Target, the toxin-binding domain-containing Xre/MbcA/ParS antitoxin from Pseudomonas (possibly one domain of it): MHLCVEFRENKIDKQVLEAATSLFGGDKQKALNWLNSPARALGGVKPVDASTNDVLLLINRLEYGVLQ

Starting binder, a nanobody (VHH): QVQLVETGGGLVQPGGSLRLSCTASGFTSYISAMRWVRQAPGKGLEWLSGIRVYTGTTTYADSVKGRFTISRDNAKNTLYLQMNSLQPDDTAVYFCAATRVTPGPDGYDPVERDYWGQGTQVTVSS

The site combined helical target residues, including L23, F24, W34, E63 and Y64, with loops around G25, R40 and L67. All three binder CDRs reached it, along with framework residues L45 and W47. Numbering runs sequentially along each chain, and every swap was in the binder. Nothing here was measured: the structures and outcomes all came from computational prediction.

## Variant 1: positions 55 and 101

This variant paired T to N at position 55 (CDR2) with V to M at position 101 (CDR3). T55 had grazed target E18 and S22, while V101 sat against target L23 and F24. The sequence containing both swaps was predicted to bind far more loosely, so the start remained the current lead. No reliable pose emerged, and this pair alone could not show which swap was responsible.

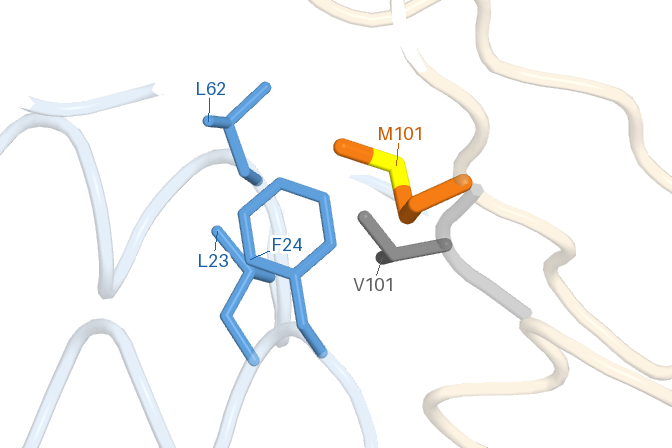
V to M at position 101 beside target L23, F24 and L62, with the old side chain gray, the new one orange and target residues blue. The close-ups each come from a single predicted structure, whose polar contacts are dashed; a bond that most other predictions lack is treated as absent in the text.

## Variant 2: positions 103 and 109

In CDR3, P to F at position 103 came with D to Q at position 109. P103 had rested on target F24 and K30, and D109 held target R40 through a salt bridge and a hydrogen bond to its backbone. The model suggested that recognition was about the same, and neither swap was kept. F103 touched the same partners. Q109 lost the salt bridge but bonded to the backbone of target P38 and R40, which may have compensated.

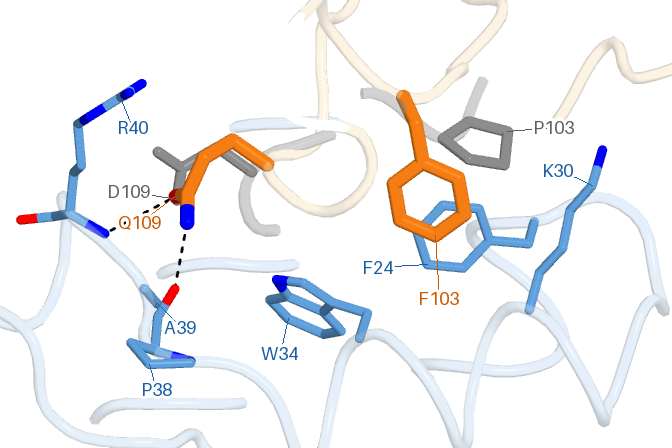
P to F at position 103 and D to Q at position 109, with target F24, K30, P38 and R40.

## Variant 3: position 101

V to M at position 101 was made alone, replacing the valine against target L23 and F24. Predicted affinity fell sharply, and the swap was dropped. With no trustworthy pose, methionine alone reproduced the result of variant 1. Its longer side chain probably did not fit this hydrophobic patch.

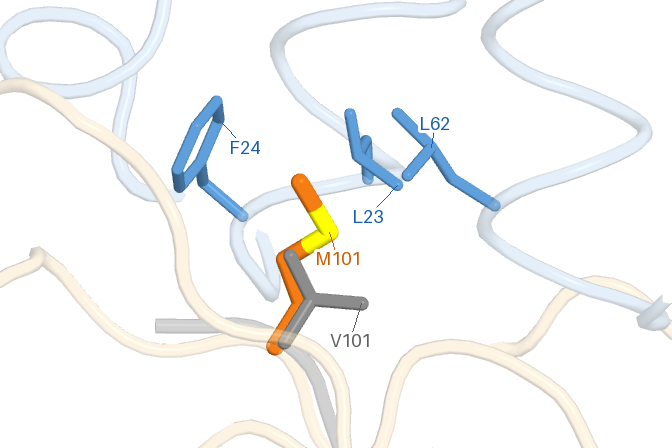
V to M at position 101, laid onto the earlier pose near target L23, F24 and L62.

## Variant 4: position 30

Y to S at position 30 (CDR1) removed a tyrosine that lay against target K30 and hydrogen-bonded to it. This sequence was predicted to bind more tightly and became the current lead. S30 made no lasting contact, so the contacts do not explain the gain.

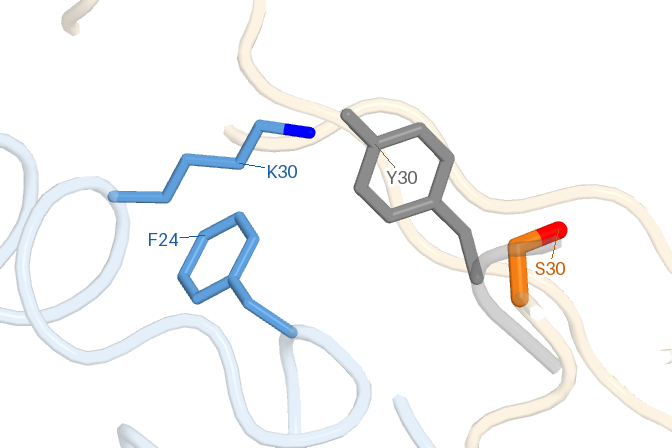
Y to S at position 30, with target F24 and K30.

## Variant 5: position 54

Y to L at position 54 (CDR2) replaced a ring lying on target T21, S22 and G26. Modelling suggested that this severely hindered recognition, so tyrosine stayed. The binder could not be placed with confidence. A flat ring may cover this helix end in a way that branched leucine cannot.

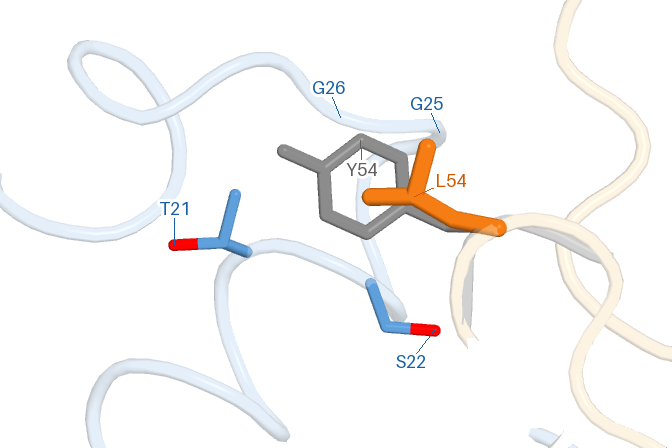
Y to L at position 54, with target T21, S22, G25 and G26.

## Variant 6: position 33

A to V at position 33 (CDR1) enlarged a residue touching target E63 and Y64. This left computed affinity about as it was, and the lead stood. Valine kept both partners, suggesting room for a little more bulk. Binder S32 gained a bond to the backbone of target S22, while binder R35 stopped packing against target Y64.

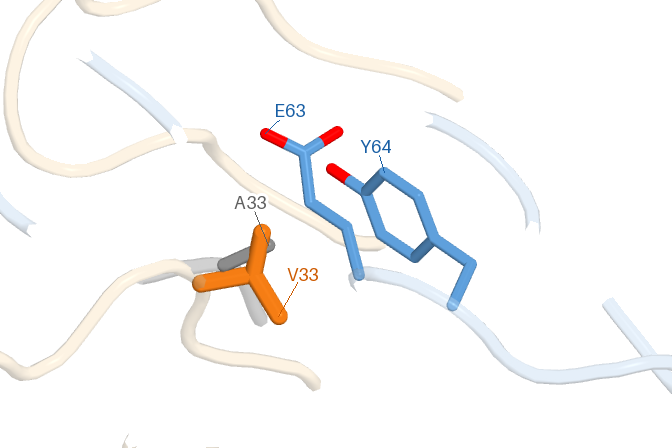
A to V at position 33, with target E63 and Y64.

## Variant 7: position 109

D to G at position 109 removed the side chain paired with target R40. The glycine sequence was predicted to bind much more loosely and was discarded. It gave no dependable pose. Since glutamine had been tolerated in variant 2, lost hydrogen bonding or a floppier loop seemed a likelier cause than lost charge alone.

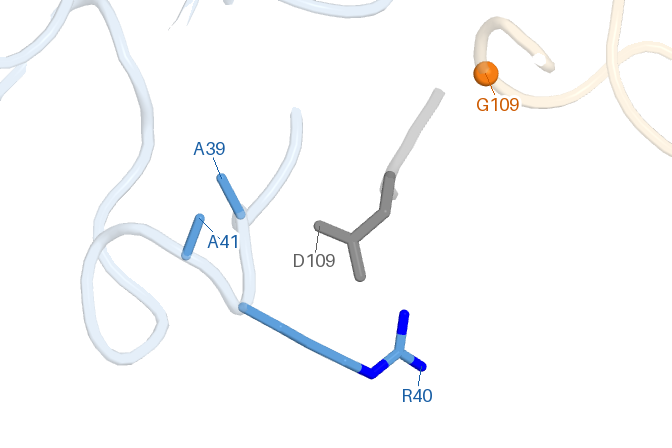
D to G at position 109, laid onto the earlier pose near target A39, R40 and A41.

## Variant 8: position 112

E to R at position 112 (CDR3) reversed the charge of a residue that only brushed target L62. The model indicated enhanced recognition, making this the current lead. R112 lay against target L62 and hydrogen-bonded to the backbone of L62 and E63. Arginine can donate bonds to exposed carbonyls at a helix end, which glutamate cannot, and that plausibly explains the gain.

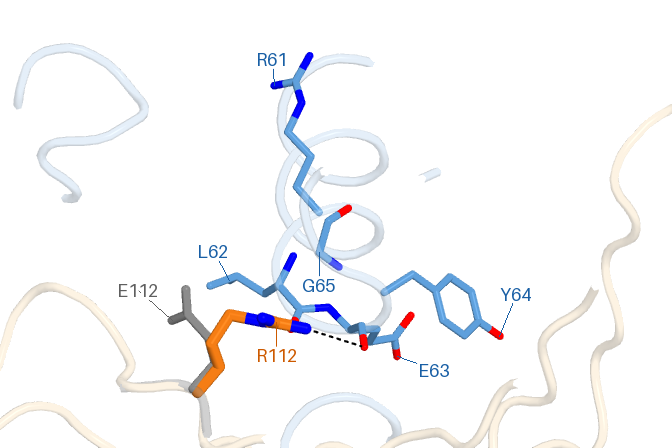
E to R at position 112, with target R61 through G65.

## Variant 9: positions 32 and 52

S to F at position 32 (CDR1) came with R to F at position 52 (CDR2). S32 had bonded to the backbone of target L23, and R52 formed a salt bridge with target E63. The pair greatly weakened predicted affinity and was rejected. Both polar links vanished and the binder shifted, with both rings meeting target E63 and V66. Added bulk or lost polarity could have been responsible, at either position.

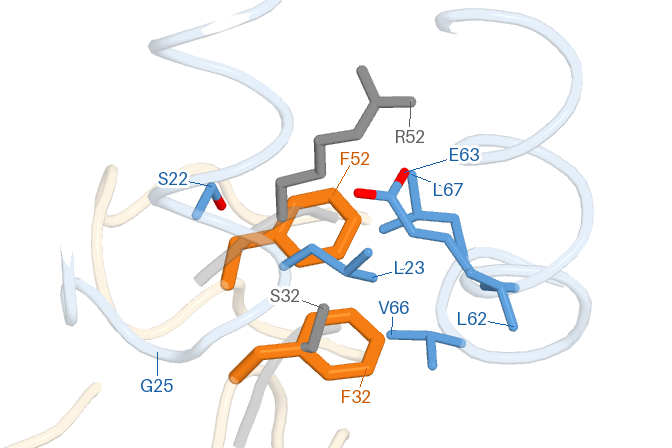
S to F at position 32 and R to F at position 52, with target L23, E63, V66 and L67.

## Variant 10: positions 30 and 33

S to R at position 30 was combined with A to V at position 33. S30 had skimmed target G25, and A33 touched target E63 and Y64. The sequence with both was predicted to bind more tightly and became the current lead.

R30 bonded to the backbone of target G25 and G26 and lay against G25 and the acidic D27. V33 kept alanine's partners, while binder S32, R35 and T99 each gave up some contact. Valine alone had been neutral on an earlier lead, so arginine's reach into this loop was the likelier source of the gain.

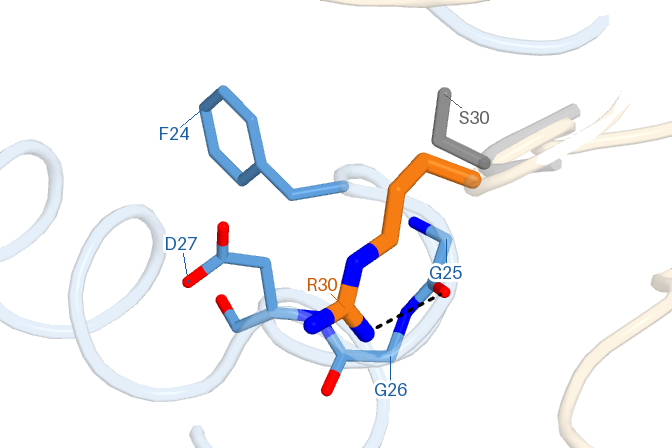
S to R at position 30, with target F24, G25, G26 and D27.

## Variant 11: position 101

V to I at position 101 added a carbon to the side chain facing target L23 and F24. The model suggested little effect on recognition, and valine stayed. Isoleucine kept the same partners. Unlike methionine, it shares valine's branching next to the backbone, so shape probably mattered here.

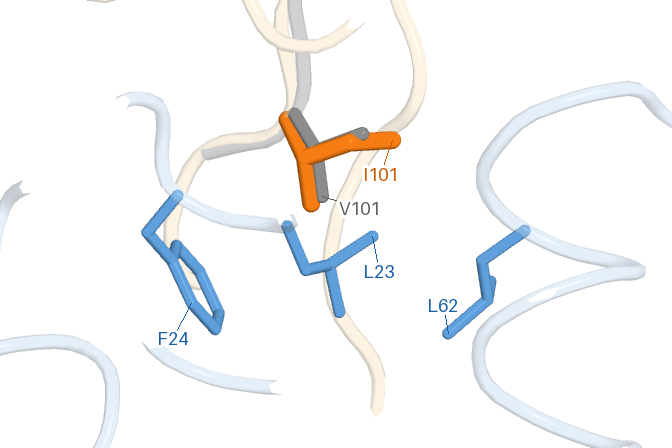
V to I at position 101, with target L23, F24 and L62.

## Variant 12: position 59

T to D at position 59 (CDR2) changed a residue in marginal contact with target Y64. Expected affinity was essentially unchanged, as was the lead. D59 found no steady partner, consistent with a peripheral position.

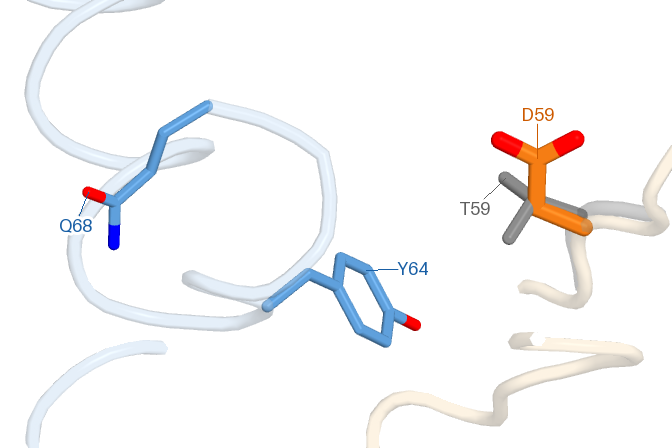
T to D at position 59, with target Y64 and Q68.

## Variant 13: position 102

T to Y at position 102 (CDR3) put a ring where threonine had grazed target F24. This sequence was predicted to bind about as tightly and was not kept. Tyrosine also only grazed F24, so its extra surface apparently went unused.

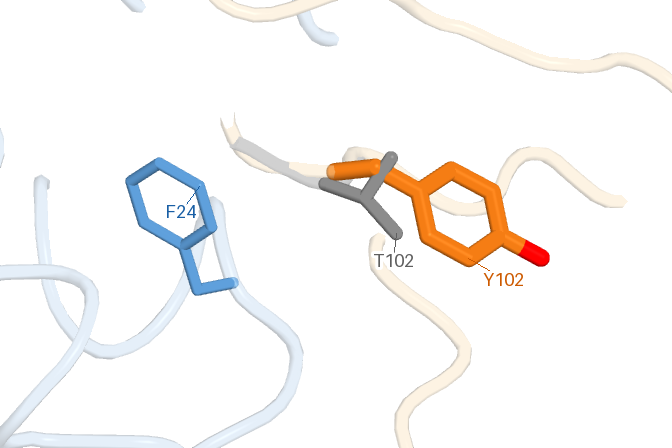
T to Y at position 102, with target F24.

## Variant 14: position 107

G to T at position 107 (CDR3) added a side chain where glycine had scarcely reached target S37. Modelled recognition hardly changed, and glycine stayed. T107 made no stable contact. Binder Y108 traded target P38 for N33 and S37, and binder D106 lost its salt bridge to target R40, changes that may have balanced out.

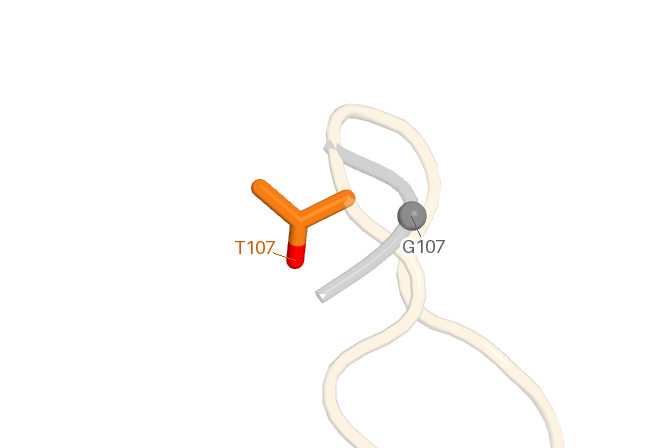
G to T at position 107, with no target residue near enough to draw.

## Variant 15: position 52

R to E at position 52 replaced the arginine that paired with target E63 and, in this lead, hydrogen-bonded to target N60. The swap drastically weakened predicted affinity and was dropped. No credible pose remained, probably because an attraction to E63 had become a repulsion.

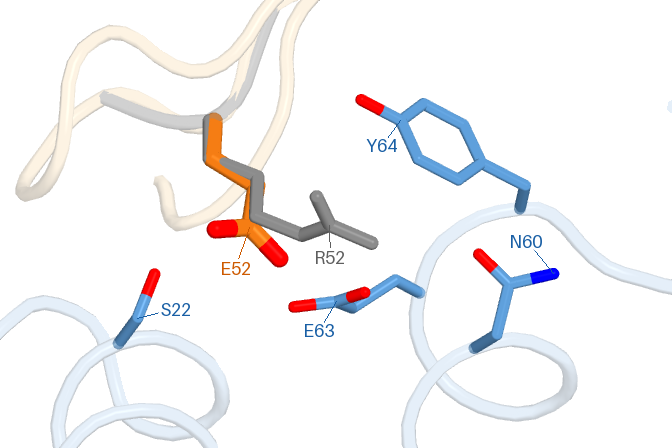
R to E at position 52, laid onto the earlier pose near target S22, N60, E63 and Y64.

## Variant 16: position 99

T to Y at position 99 (CDR3) enlarged a residue lightly touching target L62 and E63. The tyrosine sequence was predicted to bind far more loosely, so threonine stayed. Y99 met target E63 and bonded to its backbone, but binder V33 lost that residue. Binder R30 lost its packing on target G25 and its bond to G26, and came close to the similarly charged K30. The ring seemed to make its contacts at CDR1's expense.

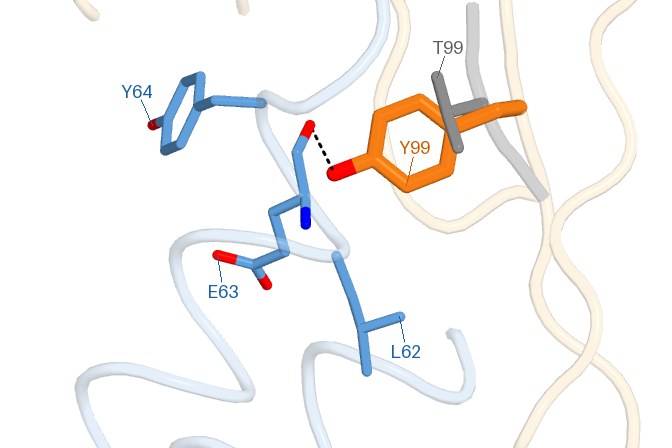
T to Y at position 99, with target L62, E63 and Y64.

## Variant 17: position 108

Y to L at position 108 (CDR3) replaced a residue that rested on target P38 and R40 and bonded through its own backbone to target W34. The model suggested roughly equal recognition, and the lead stood. L108 only brushed R40, and binder D106 lost its salt bridge. New contacts between binder D109 and target A41 perhaps made up the difference.

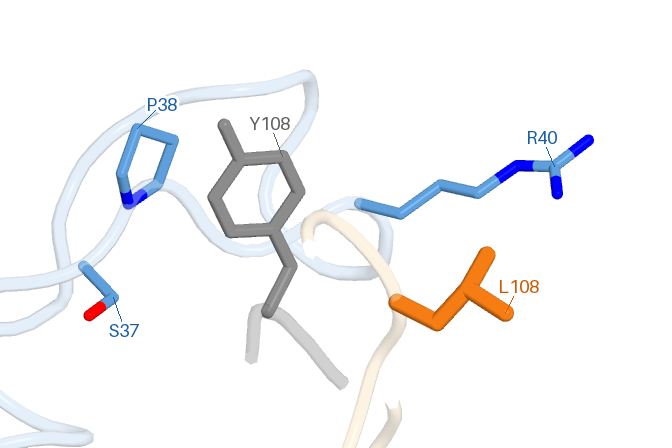
Y to L at position 108, with target S37, P38 and R40.

## Variant 18: positions 52 and 101

R to W at position 52 came with V to W at position 101. R52 had engaged target N60 and E63, and V101 target L23 and F24. Computed affinity dropped steeply, and neither swap was kept. The binder shifted, with W52 reaching target L67 and W101 reaching target L62 and V66. The salt bridge to E63 disappeared, as did the backbone bond from binder I51 to target Y64. Either ring, or both, may have been too large for the original pose.

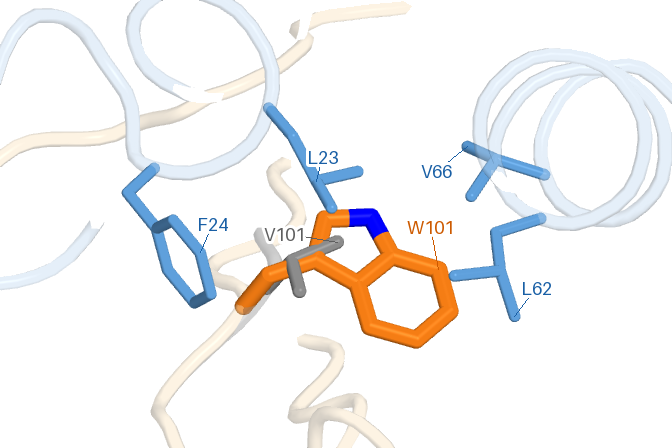
V to W at position 101, with target L23, F24, L62 and V66.

## Variant 19: position 108

Y to W at position 108 enlarged the ring on target P38 and R40. This left predicted affinity about where it was, and tyrosine stayed. Tryptophan preserved that packing and the backbone bond to target W34, apparently adding nothing new.

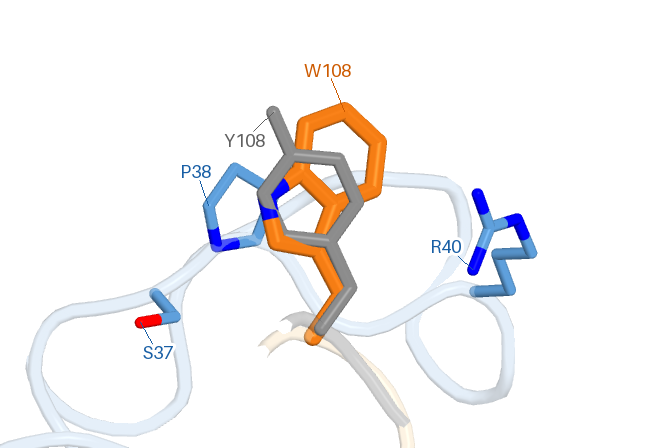
Y to W at position 108, with target S37, P38 and R40.

## The resulting design

Variant 10 was the best overall, with a confidently modelled interface and far better predicted binding than the start. It carried Y to R at position 30, A to V at position 33 and E to R at position 112.

Final sequence: QVQLVETGGGLVQPGGSLRLSCTASGFTSRISVMRWVRQAPGKGLEWLSGIRVYTGTTTYADSVKGRFTISRDNAKNTLYLQMNSLQPDDTAVYFCAATRVTPGPDGYDPVRRDYWGQGTQVTVSS

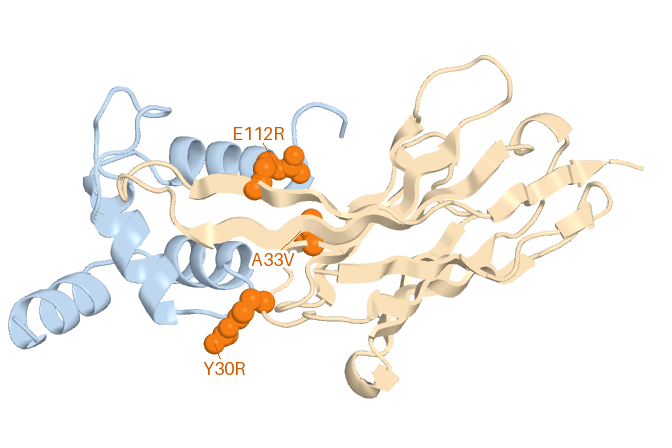
The final complex, with the target pale blue, the binder pale orange and side chains that differ from the start as orange spheres.

## What this target wants

The predictions favored arginines at binder positions 30 and 112, where they could donate hydrogen bonds to the target backbone at G25 and G26, and at L62 and E63.

Elsewhere in the binder, they favored keeping positive R52 opposite target E63, aromatic Y54 over target T21, S22 and G26, and valine or isoleucine at 101 against target L23 and F24. Position 109 appeared to need a side chain able to bond to the backbone of target R40. Binder positions 59, 102, 103, 107 and 108 tolerated the swaps tried, without predicted benefit.

The predictions argued against glutamate at 52, leucine at 54, tyrosine at 99, methionine at 101 and glycine at 109. They also disfavored pairing a large aromatic at 52 with another at 32 or 101, which made new contacts but moved the binder out of its pose.